# Single-residue edits to a minibinder against the ribonuclease P protein component

The target is the protein component of ribonuclease P from Terrimonas ferruginea.

Target sequence: MRHTLNKTQRLKSRKLIGRLFDKGRSFSFPPFRAYYLLDEDQAHGGENLLFGTGASSRHFKRAVDRNRIKRLIREAYRLQCGELRLQMKTVPLKLTVFVLYTGRDLPVYAEIAARMDLLLKKLSGVVEQQSGSAS

Starting binder sequence: DEEEESEEGKDISEEKLEKLEKELKEMLKAVYRNYKEKNPDNPDPKELYEKLEALFMLFMDADEDDEESEYTYKQLKKVFIKETRKYLKKLQ

Here is the predicted structure of the unmutated complex.
């Protein structure tokens, strides 16, 4: 079964991107840098967990390399985001996430997948603290 | 002369590209202004550059469904370089 991100799960709104860099927080999580914004959900009736990704143009000059890196990250996210997505359905919050690959070498999927697992657990903790949920 | 080289190989209309360039310029400006406002006394040019670069990369991801066009990337990269250089000089 194919598990692709649909358009409602992707971070595509220029307004939300602007808010992410204005109001959001970031942290280093090698080989990633993560940016996130946790807001009140404005009851838009849609996805409240949005995801975007990128690769450093300084380290990767070719589109084919940047696209491969982004596909690996999106695949890892897609396969692993289920628990976070379920958690988000239980809170009146919206989480916007951008994951930038900052490594200098082309990654292998196993590396990306292992770090994505830990990144998503960290984000789950951020959501728990904000919502006051017990677990 | 360069127009006679034609726009063969482009995946994007000139109108759409012009719109994207304007939007990118506006977003870069907004990030710069917000950074200055939050860091009035000892701004860090490296931190600003990293934010602007991250914005550019996310902007490219927001525009492309699965894969970025090398042509569109190169055109928008020119805008990114030019605007970022301007803002880093103003910061110093």
């Amino acid at each position: 079964m194919r598990h692709t991100l649909n358009k409602t799960q992707r971070l595509k709104s220029r307004k939300l991107i602007g808010r992410l860099f204005d109001k959001g927080r970031s942290f280093s999580f090698p080989p990633f840098r993560a940016y996130y914004l946790l807001d009140e959900d404005q009851a838009h009736g849609g996805e409240n967990l949005l995801f975007g990704t990128g690769a450093s143009s300084r380290h990767f000059k070719r589109a084919v390399d940047r696209n491969r890196i982004k596909r690996l990250i999106r695949e890892a996210y897609r396969l692993q985001c289920g628990e976070l997505r379920l958690q988000m359905k239980t809170v009146p919050l919206k989480l916007t996430v951008f994951v930038l690959y900052t490594g200098r070498d082309l990654p292998v999927y196993a590396e990306i997948a292992a770090r994505m697992d830990l990144l998503l657990k960290k984000l789950s903790g951020v959501v728990e603290q904000q919502s006051g949920s017990a677990s | 002369d360069e127009e006679e080289e034609s726009e063969e190989g482009k995946d994007i209309s000139e109108e759409k590209l012009e719109k994207l360039e304007k939007e990118l310029k506006e977003m870069l400006k907004a990030v710069y202004r917000n950074y200055k406002e939050k860091n009035p006394d000892n701004p860090d040019p490296k931190e600003l550059y990293e934010k602007l670069e991250a914005l550019f990369m996310l902007f490219m991801d927001a525009d492309e469904d699965d894969e970025e066009s090398e042509y569109t990337y190169k055109q928008l990269k020119k805008v990114f370089i030019k605007e970022t250089r301007k803002y880093l000089k103003k910061l110093q």

All structures and effects on binding described here come from computed models of the complex, not from measurement.

## Round 1: L55I

Binder Leu55, in helix 2, rests against target Phe21. With isoleucine there, the design comes out behind in the prediction. Ile55 still meets Phe21, but binder Glu70 loses its salt bridge to target Arg66 and the loop before helix 3 loses contacts. The isomers differ only in shape, and the local contacts do not explain the decline.

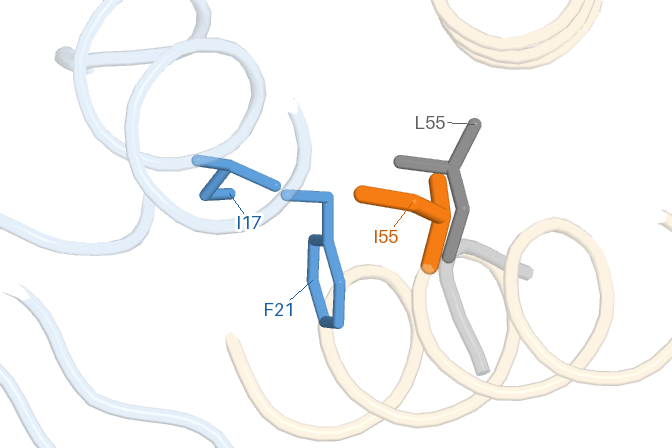
L55I beside target Ile17 and Phe21, with the old side chain gray, the new one orange and target residues blue. Only one of the repeated predictions is pictured each time, with dashes for its possible hydrogen bonds; a bond that most other predictions lack is treated as absent in the text.

## Round 2: D66E

Asp66, in the binder loop between helices 2 and 3, hydrogen-bonds through its backbone to target Arg74. Predicted affinity falls with glutamate. Glu66 makes no lasting contact with the target, and binder Asp61 loses its salt bridge to target Arg10. Since the charge is unchanged, the shorter side chain probably suits the loop's conformation better.

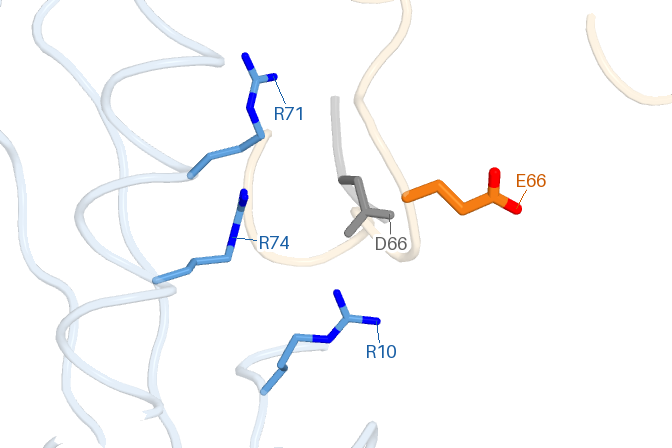
D66E with target Arg10, Arg71 and Arg74.

## Round 3: L55W

Tryptophan replaces binder Leu55, the neighbor of target Phe21. The variant is inferior by the score. Trp55 reaches target Ile17 and Leu20 as well as Phe21, but the binder settles differently, and its Met27 leaves target Arg14 and Ile17. The bulky ring appears to gain its contacts by displacing helix 1.

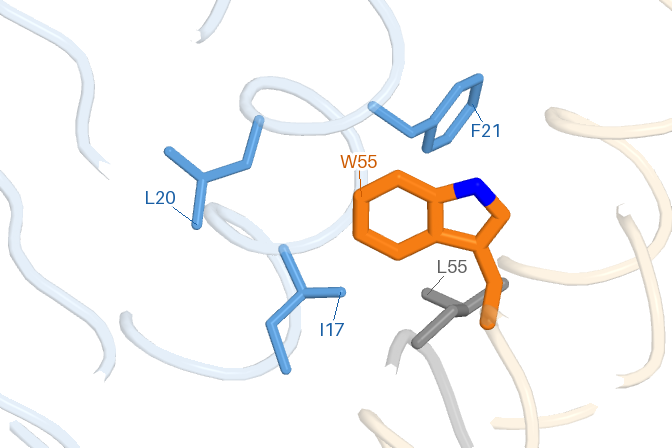
L55W with target Ile17, Leu20 and Phe21.

## Round 4: L58F

Binder Leu58, in helix 2, sits in a hydrophobic pocket lined by target Leu11, Ile17, Phe21 and Phe98. Computed binding goes down with phenylalanine. The ring picks up target Leu20 and Tyr35 but gives up Leu11, while binder Asp61 and Asp65 lose bonds to target Arg10. A larger side chain may sit differently enough to disturb the adjoining polar contacts.

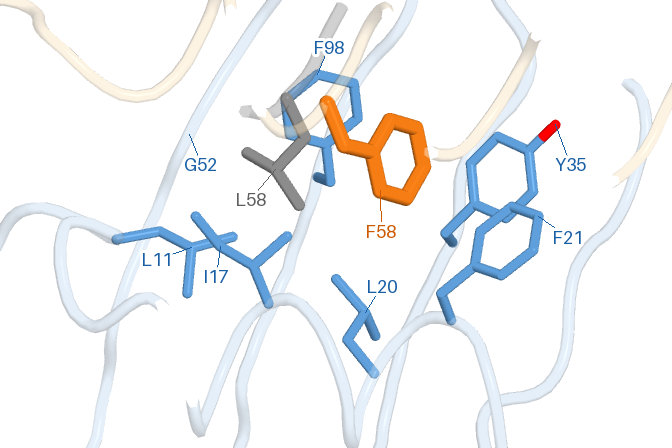
L58F among target Leu11, Ile17, Leu20, Phe21, Tyr35 and Phe98.

## Round 5: L55V

Binder Leu55, which touches target Phe21, becomes valine. The edit is predicted to be advantageous and enters the parent sequence. Val55 keeps the Phe21 contact and adds none, and binder Tyr73 even loses a hydrogen bond to target Ser57, so the contacts offer no direct explanation. Taken with isoleucine and tryptophan, the result suggests that a smaller side chain lets helix 2 seat more comfortably.

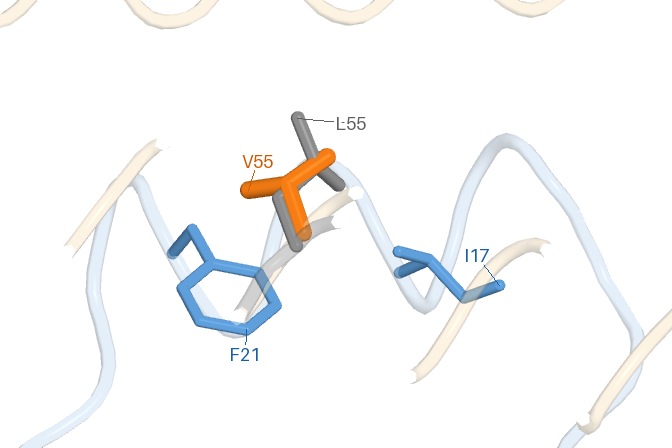
L55V next to target Ile17 and Phe21.

## Round 6: D61T

Binder Asp61, near the end of helix 2, forms salt bridges with target Arg10, Lys70 and Arg74. It also hydrogen-bonds to Arg10 through its own backbone and to the backbone of target Thr53. Predicted affinity falls sharply with threonine. Thr61 touches only target Gly54, the binder moves, and its Lys38 detaches from target Asp22. Removing the carboxylate from this basic cluster probably removes an anchor for the whole interface.

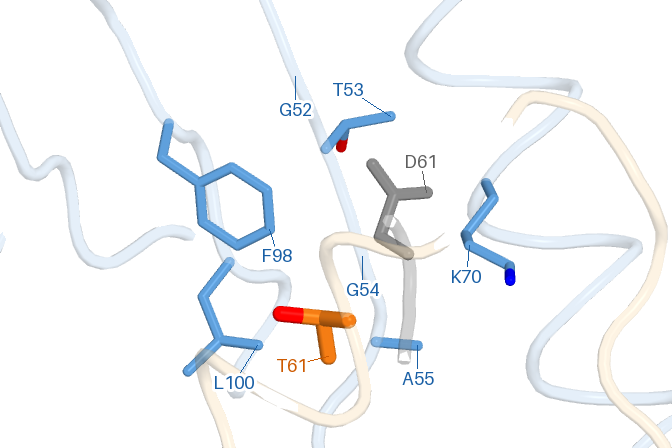
D61T with target Gly52, Thr53, Gly54 and Lys70.

## Round 7: L58M

Methionine is placed at binder Leu58, in the pocket formed by target Leu11, Ile17, Phe21 and Phe98. The design comes out behind the parent sequence in the prediction. Met58 trades Leu11 and Phe21 for target Leu20 and Tyr35. Like phenylalanine, it reaches farther than leucine yet misses Leu11, suggesting that fit matters more here than reach.

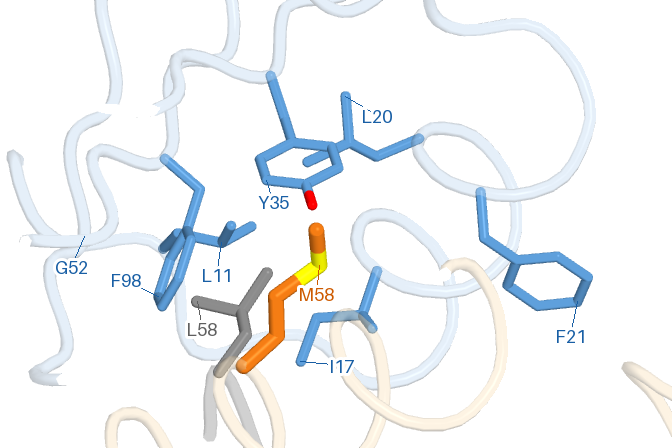
L58M among target Leu11, Ile17, Leu20, Phe21, Tyr35 and Phe98.

## Round 8: Y73L

In the parent sequence, Tyr73 of helix 3 lies against target Arg66. Leucine at this position is predicted to be damaging. Leu73 only grazes Arg66, and binder Leu58 loses touch with target Phe21. A broad aromatic ring likely offers the arginine a surface that a shorter aliphatic group cannot.

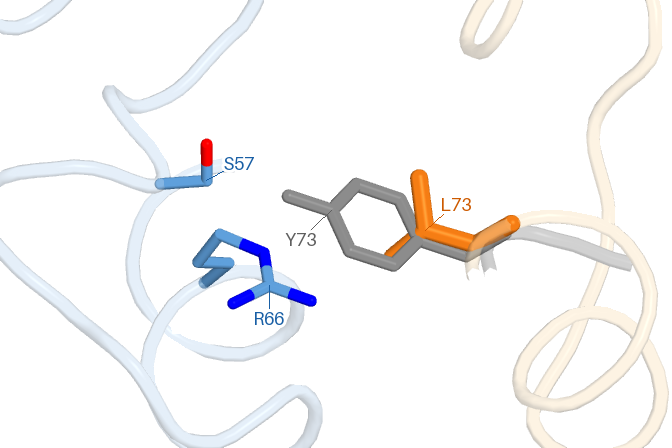
Y73L near target Ser57 and Arg66.

## Round 9: D61E

Glutamate replaces binder Asp61, which engages target Arg10, Thr53, Lys70 and Arg74. The variant is far inferior by the score. Glu61 retains the salt bridges but loses the Thr53 contacts and its backbone hydrogen bond to Arg10, and binder Ala62 loses its hydrogen bond to target Lys12. Charge alone therefore seems insufficient: the site apparently needs the carboxylate held close to the main chain.

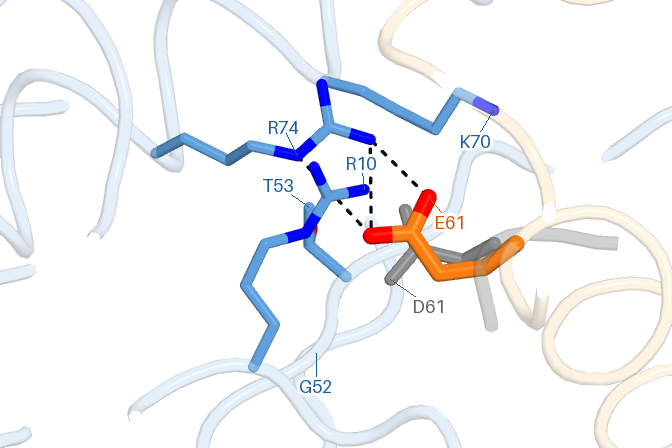
D61E with target Arg10, Thr53, Lys70 and Arg74.

## Round 10: E50Q

Binder Glu50, in helix 2, only brushes target Tyr35. Glutamine is predicted to be tolerated, with no clear change, and is not carried forward. Gln50 makes glancing contact with target Arg33 and Tyr35. The charge at this peripheral position appears to matter little.

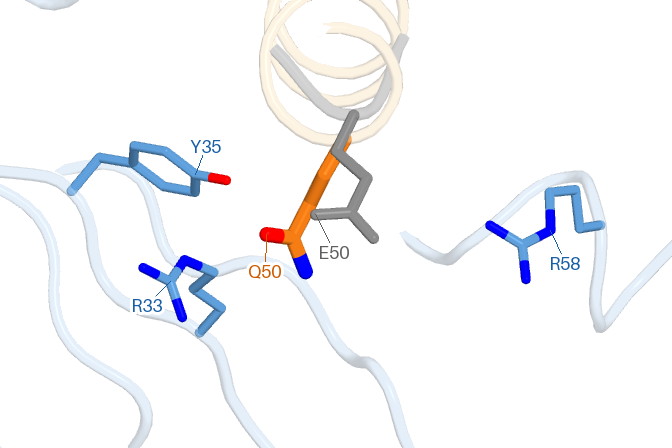
E50Q near target Arg33, Tyr35 and Arg58.

## Round 11: L58V

Binder Leu58, surrounded by target Leu11, Ile17, Phe21 and Phe98, is shortened to valine. Computed binding stays about level, and the parent sequence keeps leucine. Unlike phenylalanine and methionine, Val58 preserves the same partners, including Leu11. The pocket seems to accept compact, branched aliphatic side chains.

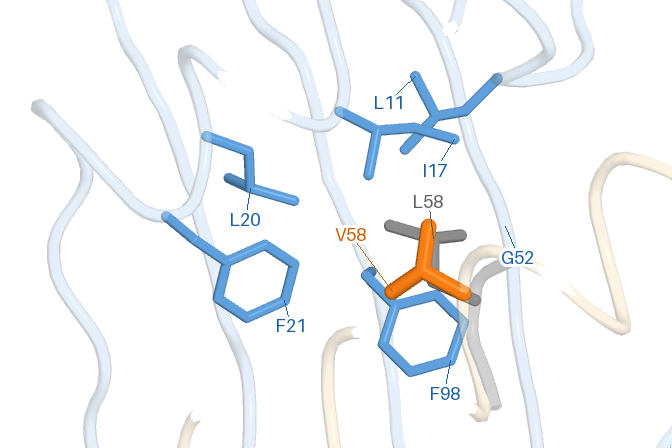
L58V among target Leu11, Ile17, Phe21 and Phe98.

## Round 12: A62R

Binder Ala62, at the end of helix 2, lies against target Lys12 and hydrogen-bonds to it through the backbone. With arginine, predicted affinity falls. The hydrogen bond survives, but the close packing does not, and binder Glu23 and Phe59 both lose target Arg14. A long cationic side chain is probably unwelcome so near Lys12 and Arg14.

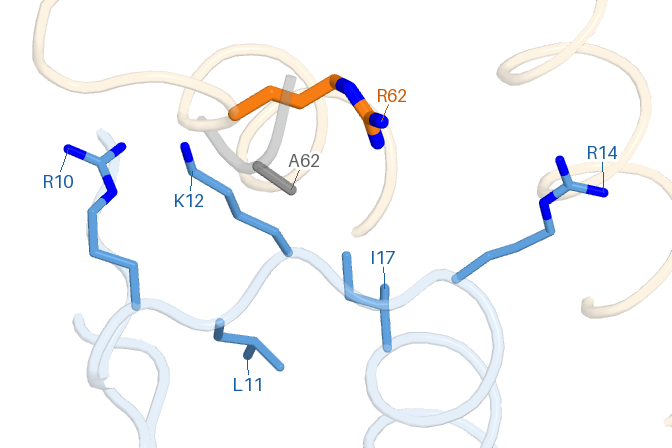
A62R with target Arg10, Lys12 and Arg14.

## Round 13: M27Q

Binder Met27, in helix 1, nestles against target Arg14 and Ile17. The glutamine variant comes out far behind in the prediction. Gln27 keeps both neighbors and adds a hydrogen bond to the Arg14 backbone, although binder Ala62 loses its bond to target Lys12. These changes hardly account for so large a drop. One possibility is that burying a polar amide beside Ile17 costs more than the new bond returns.

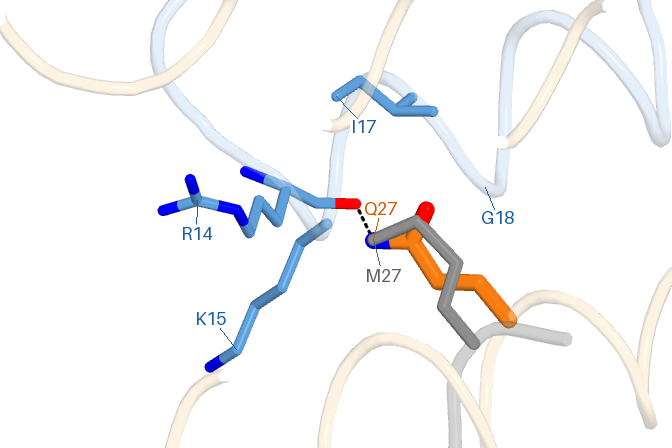
M27Q with target Arg14, Lys15, Ile17 and Gly18.

## Round 14: E64K

Glu64, in the binder's acidic loop, hydrogen-bonds to target Arg10 through its backbone. Reversing its charge is predicted to be damaging. Lys64 keeps that bond, but the one between binder Ala62 and target Lys12 disappears. Even without a salt bridge, the glutamate may help attract this strongly basic surface.

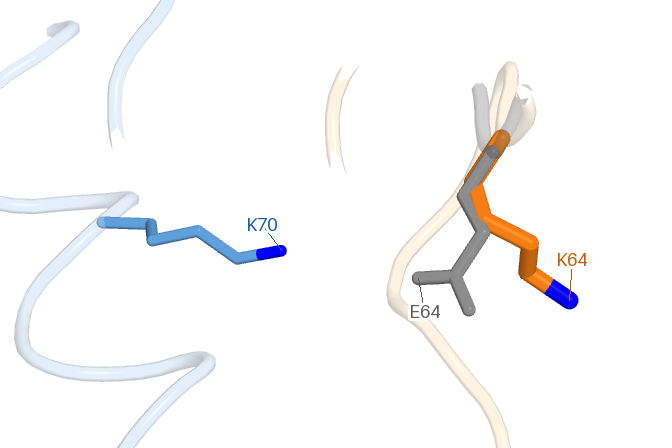
E64K near target Lys70.

## Round 15: M57Q

Binder Met57, in helix 2, contacts target Ser57 and Leu100. Computed binding goes up with glutamine, which joins Val55 in the parent sequence. Gln57 touches only Leu100, while binder Glu53 gains a hydrogen bond to target Ser56 and binder Tyr49 meets target Arg58. The amide forms no hydrogen bond of its own with the target, so any benefit may be indirect, perhaps through better seating beside this polar target loop.

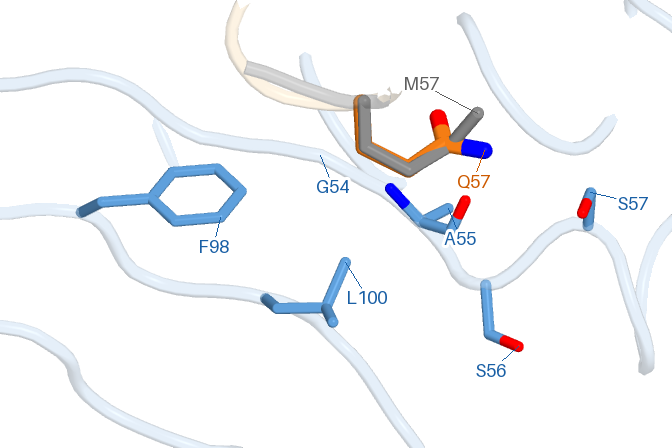
M57Q with target Ala55, Ser56, Ser57 and Leu100.

## Round 16: K46E

Binder Lys46, in helix 2, has no persistent partner on the target. The glutamate variant is inferior by the score and is set aside. Glu46 does form a salt bridge with target Arg58, but binder Asp66 loses its backbone hydrogen bond to target Arg74. An ion pair at the rim may be worth little, though the reason for the net loss is uncertain.

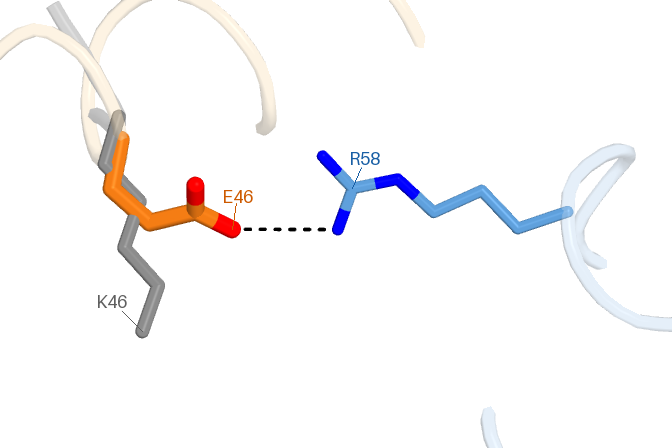
K46E with target Arg58.

## Final design

The best design carries L55V + M57Q. It is far superior to the starting binder by the score, and its interface is modelled with confidence.

Final binder sequence: DEEEESEEGKDISEEKLEKLEKELKEMLKAVYRNYKEKNPDNPDPKELYEKLEAVFQLFMDADEDDEESEYTYKQLKKVFIKETRKYLKKLQ

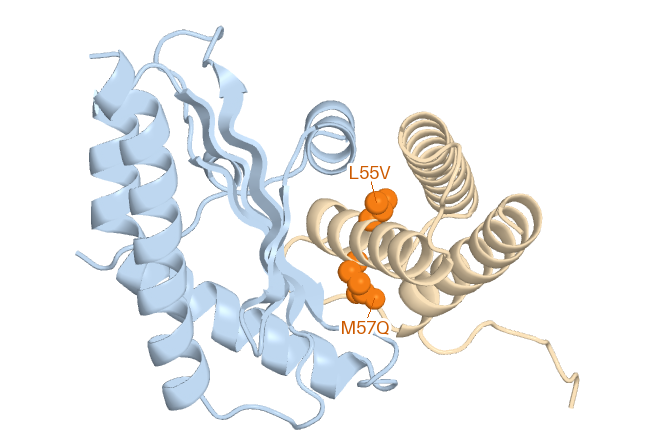
The whole final complex, with the target pale blue, the binder pale orange and the side chains that differ from the start as orange spheres.

## What the target wants from a binder

The predictions favor a compact hydrophobic core next to precisely placed negative charge. Binder position 61 needs aspartate to engage target Arg10, Lys70, Arg74 and Thr53; neither threonine nor glutamate comes close. The following loop does better with Glu64 and Asp66 retained, and with a small Ala62 against target Lys12.

In the core, the models prefer leucine or valine at binder position 58 for the pocket of target Leu11, Ile17, Phe21 and Phe98, valine at 55 against Phe21, and methionine at 27 against Ile17 and Arg14. Toward the edge, they favor binder Gln57 beside target Leu100 and the aromatic ring of binder Tyr73 against target Arg66, while position 50 accepts glutamate or glutamine.

The changes predicted to weaken binding include extra bulk at binder positions 55 and 58, a polar amide at 27, longer acids at 61 and 66, and positive charge at 62 or 64. An added hydrogen bond or salt bridge is not enough by itself to raise predicted affinity, and should be weighed against what happens across the rest of the interface.